# Recognition of a DUF3791 protein by a nanobody

A leucine sits on a helix of the DUF3791 domain-containing protein from an unclassified Adlercreutzia, offering a nonpolar side chain amid acidic and polar neighbors. This is the site the nanobody faces. All structures and outcomes described here are computed predictions, unverified by measurement.

Target sequence: MDRQREITYMQVRMARCAMRTWDATLSQVSQRFAKYDVTAYIEQNYDLLHLEGDEAVFEDVAAYVNRREAEEHAQAR

Starting nanobody: QVQLVESGGGLVQAGGSLRLSCAASGSTSSISAMGWYRQAPGKQRDFLAVIRPSGRTGYADSVKGRFTISRDNAKNTAYLQMNSLKVEDTAVYYCAAGSRSGSPGPYWGQGTQVTVSS

Structure prediction before any mutation:
């Protein structure tokens, strides 16, 4: 079973979706994904995500990032 | 924090039906997908079904056609209707919910035992 490779592939495809959607470089996306644990999010939620197409998965990932960011700003104030 | 509480498990004869419920409480506005897993003794936890906030569903091949997942978004509750149960379906059934806050991992319930007798 190549589950880890499938998880990695999803992580890569979501980075590409983020580059397009956020109009960002790979470096910028990688930094933001690292800041909010996006690779861990995808890995730990893989079963809940993997039956969806890339657009639906990215909607979930982006919502997760946005909520993590809002939580960070609320705590920093 | 989100808490998940499963209910509806029990003993049922082969060929029978059972409906599991998973009620979420706490910071439930952060919940995304909800899903069901099961774990038989000595085995790894197996994914069974997922339902997303949109209502879109997916199923593992082993239960497709026999199990149906649904959710009531207003109650933050997911359901698993299990029909044509087999002895092989005997396991502890776990609810999971994807969170859009804090920790990257999903929330898990404590599990409910389903035992199918022949």
């Amino acid at each position: 079973m190549d589950r880890q490779r499938e998880i990695t592939y999803m992580q890569v495809r979501m980075a590409r979706c983020a580059m397009r959607t956020w109009d960002a470089t790979l470096s910028q996306v990688s930094q933001r994904f690292a800041k909010y644990d996006v690779t861990a999010y995808i890995e730990q939620n893989y079963d809940l995500l993997h039956l969806e197409g890339d657009e639906a998965v990215f909607e979930d990932v982006a919502a997760y990032v946005n909520r993590r960011e809002a939580e960070e700003h609320a705590q920093a104030r | 924090q989100v808490q998940l509480v499963e209910s509806g498990g029990g003993l049922v004869q082969a060929g029978g039906s059972l409906r599991l419920s998973c009620a979420a409480s706490g910071s439930t506005s952060s919940i995304s997908a909800m899903g069901w897993y099961r774990q038989a003794p000595g085995k790894q936890r197996d994914f069974l079904a997922v339902i997303r906030p949109s209502g879109r569903t997916g199923y593992a091949d082993s239960v497709k056609g026999r199990f149906t997942i649904s959710r009531d978004n207003a109650k933050n509750t997911a359901y698993l209707q299990m029909n044509s149960l087999k002895v092989e379906d005997t396991a502890v059934y776990y609810c999971a919910a994807g969170s859009r806050s804090g920790s990257p991992g999903p929330y898990w319930g404590q599990g409910t035992q389903v035992t199918v007798s022949s």

Numbering is sequential along each chain and follows no antibody scheme. The leucine is target Leu48, and it starts against binder Val50 in CDR2, the second binding loop. Binder framework residues Tyr37 and Phe47 meet target Asp47, CDR2 arginines pair with target carboxylates, and CDR3 reaches across the helices bearing target Gln44 and Arg67. Each trial changes the binder, beginning from the best design so far.

## Trial 1: Arg56Tyr and Ser101Arg

Binder Arg56 in CDR2 forms a salt bridge with target Glu52, while Ser101 in CDR3 grazes target Arg67 and Arg68. With both changes installed, the binder is predicted to prove far inferior, and the pair is dropped. No reliable pose emerges. Loss of the salt bridge or repulsion between arginines could be responsible.

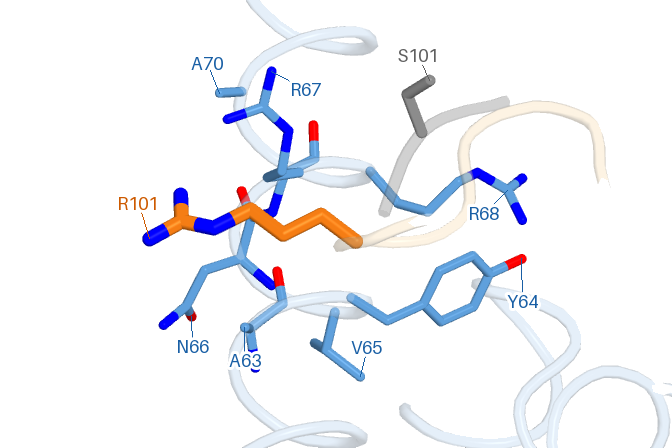
Ser101Arg is laid onto the earlier pose near target Tyr64, Arg67 and Arg68, with the old side chain gray, the new one orange and target residues blue. Dashes in these pictures mark polar contacts in a single prediction; the text goes by what most predictions agree on, which may be fewer bonds.

## Trial 2: Gly105Phe

The backbone of binder Gly105 in CDR3 hydrogen-bonds to target Gln44. Provided phenylalanine is present, the modelled hold loosens greatly, so glycine stays. The complex has no dependable pose, perhaps because the loop, in this design, cannot accommodate the ring.

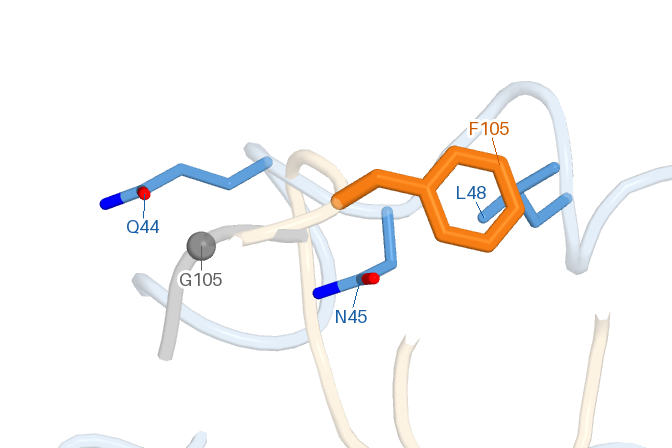
Gly105Phe is laid onto the earlier pose beside target Gln44, Asn45 and Leu48.

## Trial 3: Arg52Tyr

Binder Arg52 in CDR2 forms salt bridges with target Glu52 and Asp60 and hydrogen-bonds to the Leu48 backbone. Should the binder carry tyrosine here, its predicted affinity rises, and the change is kept.

The pose shifts, and some CDR3 contacts are lost. Tyr52 hydrogen-bonds to the backbones of target Leu48 and Leu51 and lies against both leucines and Glu52. A ring with a polar tip seems to suit this partly nonpolar patch better than a flexible cation.

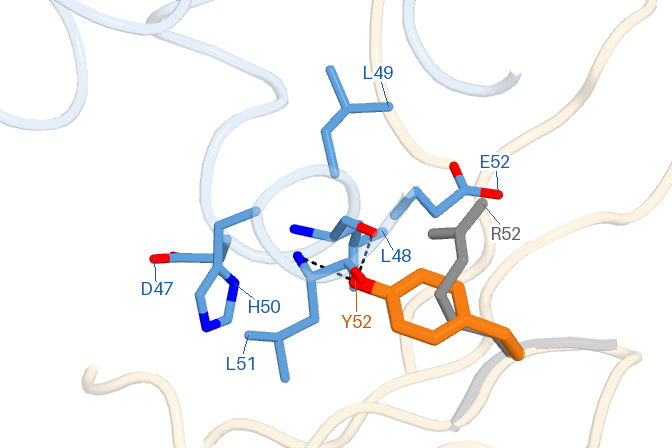
Arg52Tyr appears near target Leu48, Leu51 and Glu52, with the old binder laid onto the new pose.

## Trial 4: Gly98Leu and Pro104Ile

In CDR3, Gly98 scarcely reaches target Leu48, while Pro104 rests on target Tyr64 and bonds through its backbone to Asn45. With both changes installed, the binder is expected to prove superior, and both carry forward.

Leu98 nestles against target Asn45, Leu48, Leu49 and Asp60. Ile104 keeps the backbone bond and meets target Asp37, Ala40 and Gln44, while binder Ser32 gains a hydrogen bond to target Asp60. Added nonpolar burial probably helps, though this trial cannot divide the credit.

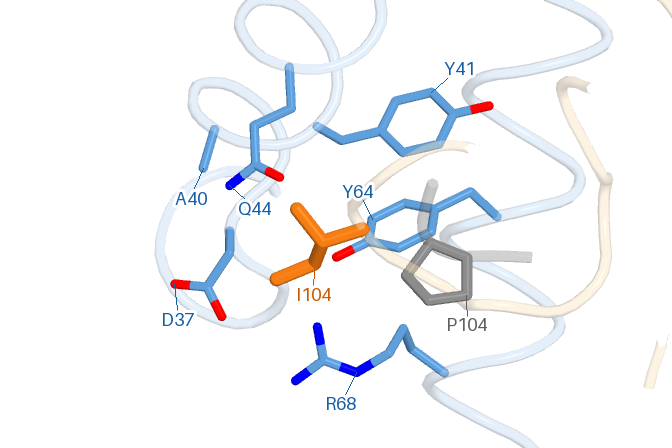
Pro104Ile is shown among target Asp37, Ala40, Tyr41, Gln44 and Tyr64.

## Trial 5: Tyr52His and Gly102His

Binder Tyr52 bonds to the target backbone, and Gly102 in CDR3 skims target Tyr64, Arg67 and Arg68. Provided both histidines are present, the predicted hold loosens sharply, and neither is kept. His52 bonds to target Glu52 and His102 to target Glu71. These bonds may be poor compensation for tyrosine's leucine contacts, although either change could be at fault.

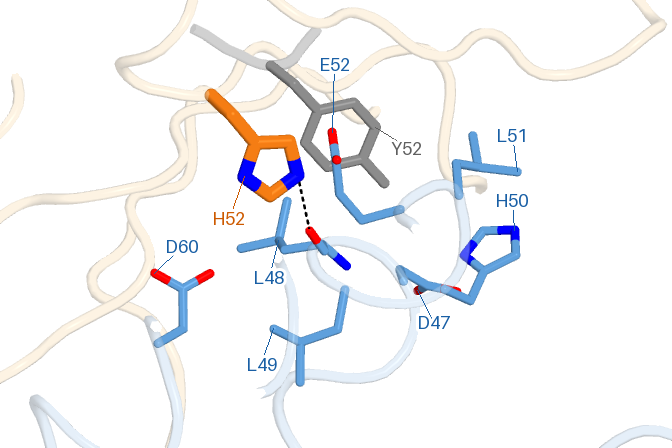
Tyr52His is shown beside target Leu48, Leu51 and Glu52.

## Trial 6: Ser32Met and Ala33Tyr

In CDR1, Ser32 hydrogen-bonds to target Asp60 and Ala33 touches target Leu48. Should the binder carry both changes, its computed affinity holds roughly steady, and they are not adopted. Tyr33 takes over the Asp60 bond and contacts target Leu48 and Leu49, but binder Tyr52 and Leu98 lose some packing. Gains and losses appear to cancel.

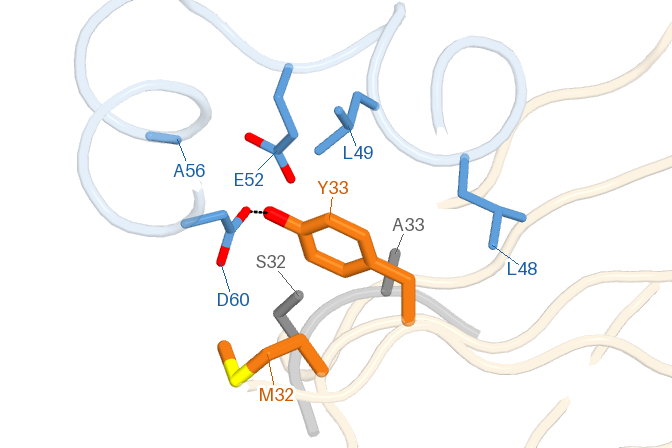
Ala33Tyr and Ser32Met face target Leu48, Leu49 and Asp60.

## Trial 7: Gly58Leu

Binder Gly58 in CDR2 only brushes target Leu51. With leucine installed, the binder is predicted to be far inferior, so glycine remains. Leu58 does reach Leu51, but binder Phe47 loses target His50. Crowding or strain at the former glycine may outweigh the new contact.

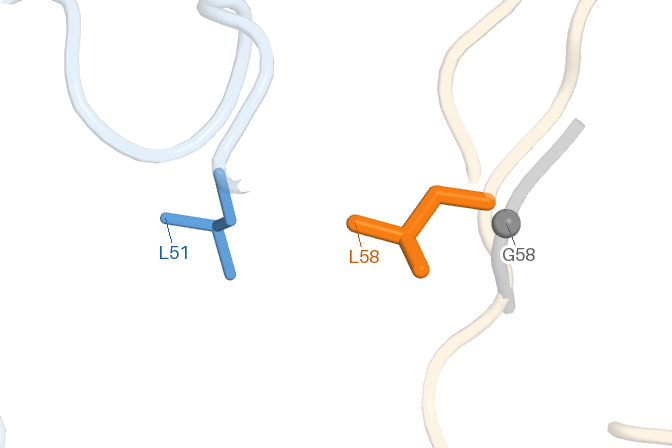
Gly58Leu is shown next to target Leu51.

## Trial 8: Val50Ile

Binder Val50 sits against target Leu48. Provided isoleucine is present, the modelled hold loosens, and valine stays. Ile50 touches the same leucine, so the contacts leave the loss unexplained.

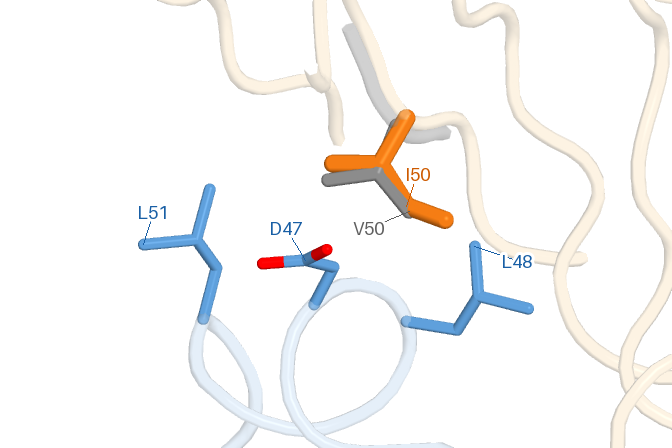
Val50Ile is shown with target Asp47, Leu48 and Leu51.

## Trial 9: Ala97Ile and Arg100Asn

In CDR3, Ala97 grazes target Leu48, while Arg100 forms salt bridges with target Glu59 and Asp60 and touches Ala63. Should the binder carry both changes, its expected affinity stays about level, and neither is retained. Ile97 remains peripheral. Asn100 keeps the Ala63 contact and bonds through its backbone to target Arg67, suggesting that the salt bridges are replaceable.

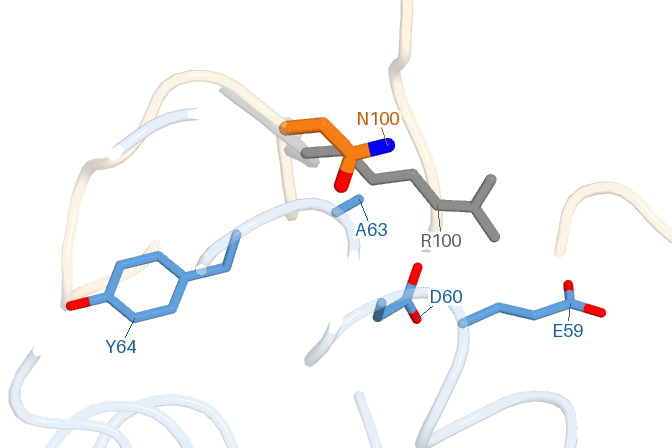
Arg100Asn is shown near target Glu59, Asp60 and Ala63.

## Trial 10: Tyr52Arg and Ser101Ile

Binder Tyr52 lies on target Leu48, Leu51 and Glu52, and Ser101 hardly meets target Arg67 and Glu71. With both changes installed, the binder is predicted to prove far inferior and is set aside. Ile101 rests on Arg67. Arg52 regains its salt bridges but lacks tyrosine's leucine contacts, a plausible part of the cost.

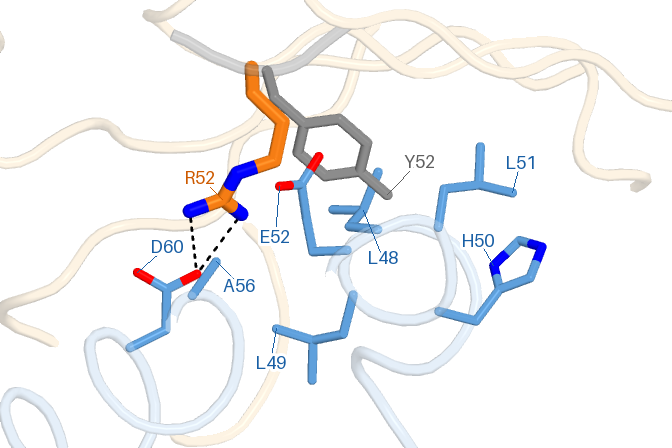
Tyr52Arg is shown among target Leu48, Leu51, Glu52 and Asp60.

## Trial 11: Ser101His and Ser103Phe

These CDR3 serines lie at the fringe, Ser101 near target Arg67 and Ser103 near target Tyr41 and Tyr64. Provided both changes are present, the computed hold is much the same, and the serines stay. Neither ring makes more than glancing contact, which probably explains the lack of gain.

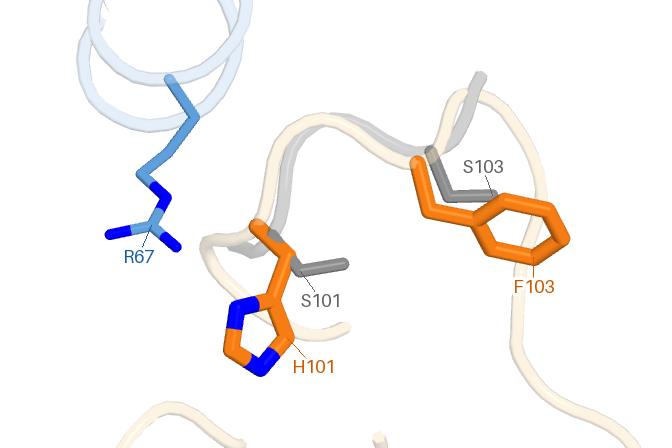
Ser103Phe and Ser101His are shown with target Arg67.

## Trial 12: Val50Phe

Binder Val50 contacts target Leu48. Should the binder carry phenylalanine here, its predicted affinity falls steeply, and the change is rejected. Phe50 meets target Leu51 and Glu52 instead, while binder Tyr52 loses its bond and packing with Leu51. Together with Val50Ile, this suggests little room for anything larger than valine.

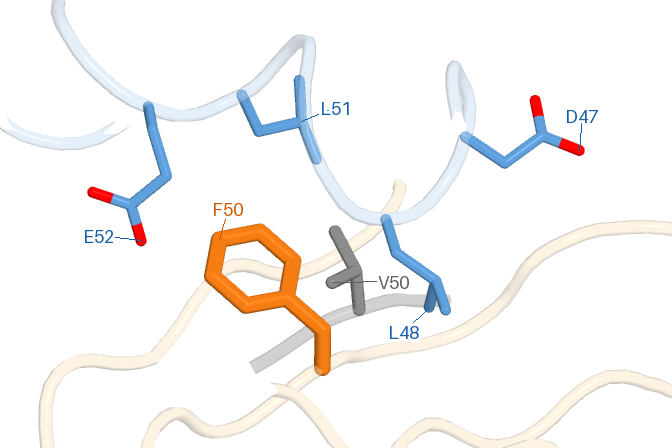
Val50Phe is shown beside target Leu48, Leu51 and Glu52.

## Trial 13: Leu98Glu and Ile104Val

Binder Leu98 contacts target Asn45, Leu48, Leu49 and Asp60, and Ile104 lies against target Asp37, Ala40 and Gln44. With both changes installed, the binder is expected to be far inferior, and neither survives. No trustworthy pose results. A carboxylate between leucines and an aspartate is the likelier culprit, but its effect is not isolated.

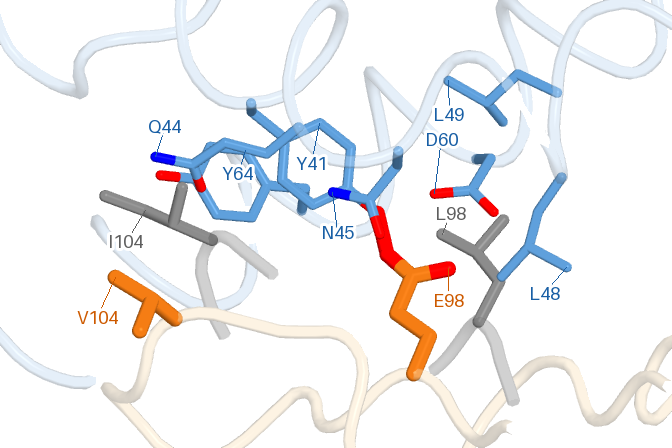
Leu98Glu and Ile104Val are shown with target Tyr41, Leu48, Leu49 and Asp60.

## Trial 14: Val50Ile and Ser103Thr

Binder Val50 rests on target Leu48, and Ser103 skirts target Tyr41 and Tyr64. Provided both changes are present, the modelled hold loosens greatly, and both are discarded. Each position keeps its partners, though binder Leu98 loses target Asp60. The drop exceeds that of Val50Ile alone, so threonine may add a cost in this pairing.

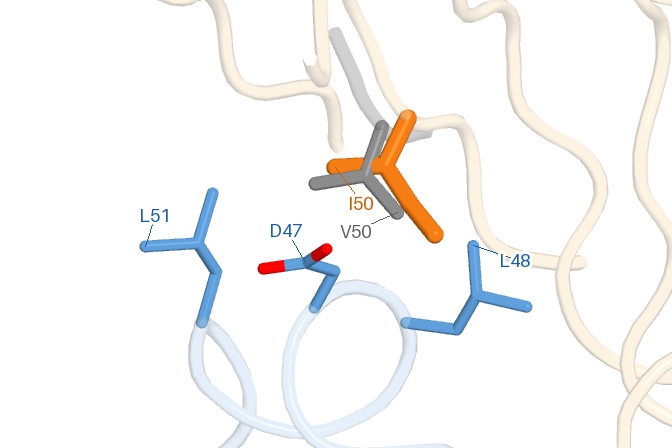
Val50Ile faces target Asp47, Leu48 and Leu51.

## Trial 15: Tyr52Arg

Binder Tyr52 bonds to the backbones of target Leu48 and Leu51. Should the binder carry arginine as its only change, its predicted affinity falls, so tyrosine stays. Salt bridges to target Glu52 and Asp60 again seem unable to replace the ring's contacts. The loss is milder than in trial 10, implying that Ser101Ile adds harm there.

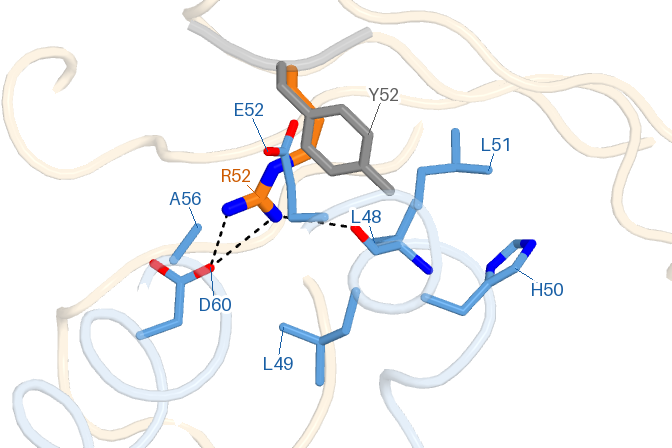
Tyr52Arg appears with target Leu48, Leu51, Glu52 and Asp60.

## Trial 16: Gly105Tyr

Binder Gly105 now makes only faint contact with target Gln44 and Asn45. With tyrosine installed, the binder is predicted to prove superior, and the change carries forward.

Tyr105 lies against Gln44, probably adding useful buried surface. The contrast with phenylalanine in trial 2 may reflect the shifted pose and altered CDR3, in which glycine no longer bonds to Gln44. A role for the hydroxyl cannot be excluded.

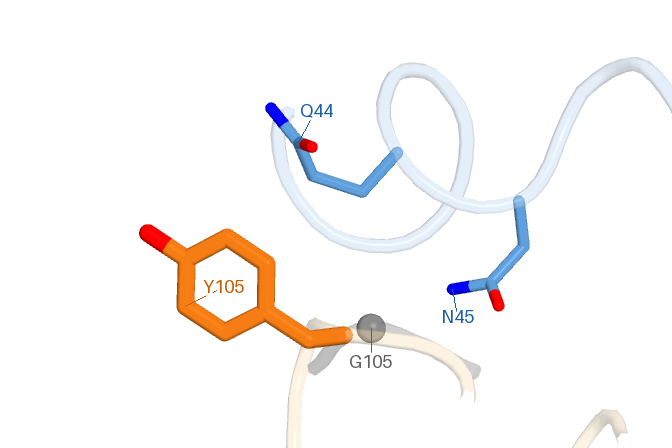
Gly105Tyr is shown beside target Gln44 and Asn45.

## Trial 17: Thr57Ser and Ile104Pro

Binder Thr57 in CDR2 has no lasting target contact, while Ile104 now rests on target Tyr41 and Tyr64. Provided both changes are present, the computed hold loosens, and neither is kept. Ser57 merely brushes target Leu51. Pro104 retains Tyr64 but loses Tyr41, a possible cause.

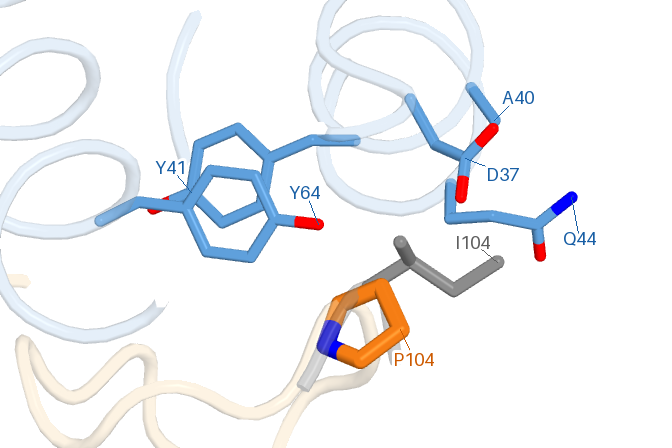
Ile104Pro is shown near target Tyr41, Gln44 and Tyr64.

## Trial 18: Ile104Pro

Binder Ile104 spans the same target tyrosines and bonds through its backbone to target Asn45. Should the binder carry proline alone, its expected affinity falls, and isoleucine remains. The backbone bond persists while the Tyr41 contact disappears, so isoleucine's reach probably matters. This change suffices to account for trial 17.

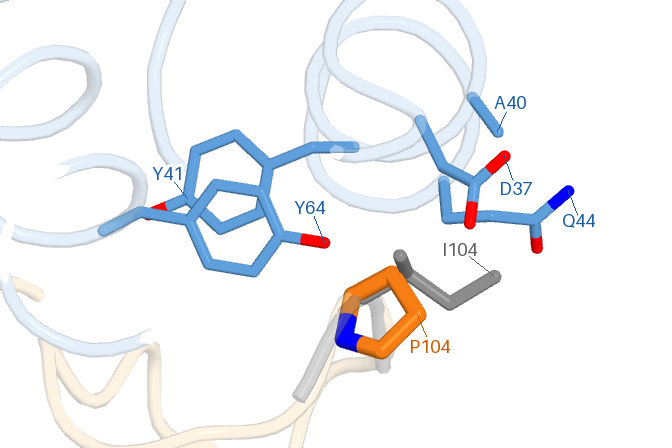
Ile104Pro appears among target Ala40, Tyr41 and Tyr64.

## Trial 19: Pro106Leu

Binder Pro106 in CDR3 lightly touches target Gln44, Asn45 and Leu48. With leucine installed, the binder is predicted to prove far inferior, and proline stays. Leu106 makes little contact, while binder Ile104 loses target Tyr41 and its bond to Asn45. Proline's rigidity may hold its neighbors in position.

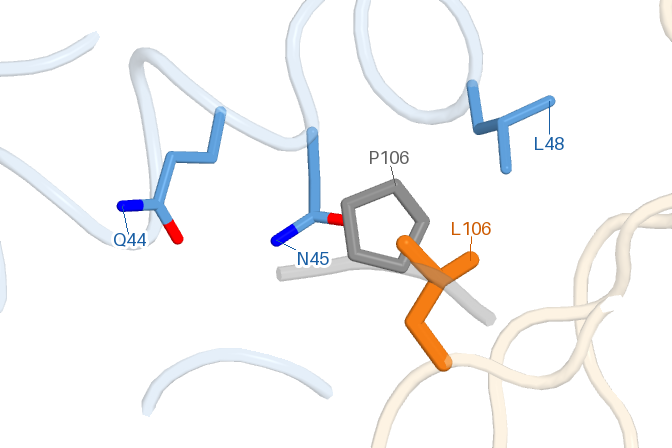
Pro106Leu is shown with target Gln44, Asn45 and Leu48.

## Arg52Tyr, Gly98Leu, Pro104Ile and Gly105Tyr together

The best design overall carries these four changes. Its interface is modelled with confidence, and it is predicted to bind far better than the starting nanobody.

Final sequence: QVQLVESGGGLVQAGGSLRLSCAASGSTSSISAMGWYRQAPGKQRDFLAVIYPSGRTGYADSVKGRFTISRDNAKNTAYLQMNSLKVEDTAVYYCAALSRSGSIYPYWGQGTQVTVSS

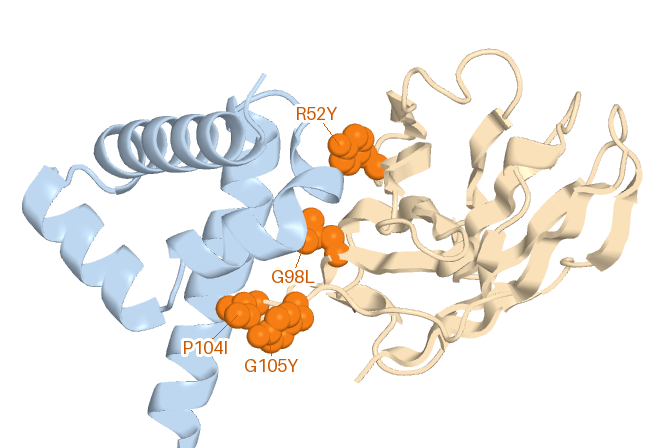
The whole final complex shows the target in pale blue and the binder in pale orange, with side chains that differ from the start as orange spheres.

The predictions favor a binder that surrounds target Leu48 with closely fitted side chains: valine at binder position 50, leucine at 98, and at 52 a tyrosine that both packs and bonds to the target backbone. In CDR3 they favor isoleucine at 104 against target Tyr41 and Tyr64 and, with the other changes in place, tyrosine at 105 against target Gln44. Binder Tyr37 and Phe47 cover target Asp47. Binder Ser32 and Arg100 supply polar partners for target Asp60, though both appear replaceable.

The predictions disfavor extra bulk at binder positions 50 and 58, trading Tyr52 for salt bridges, replacing Pro106 with leucine and, probably, negative charge at 98. Larger side chains at the fringe positions 101 to 103 bring no predicted benefit in the combinations tried.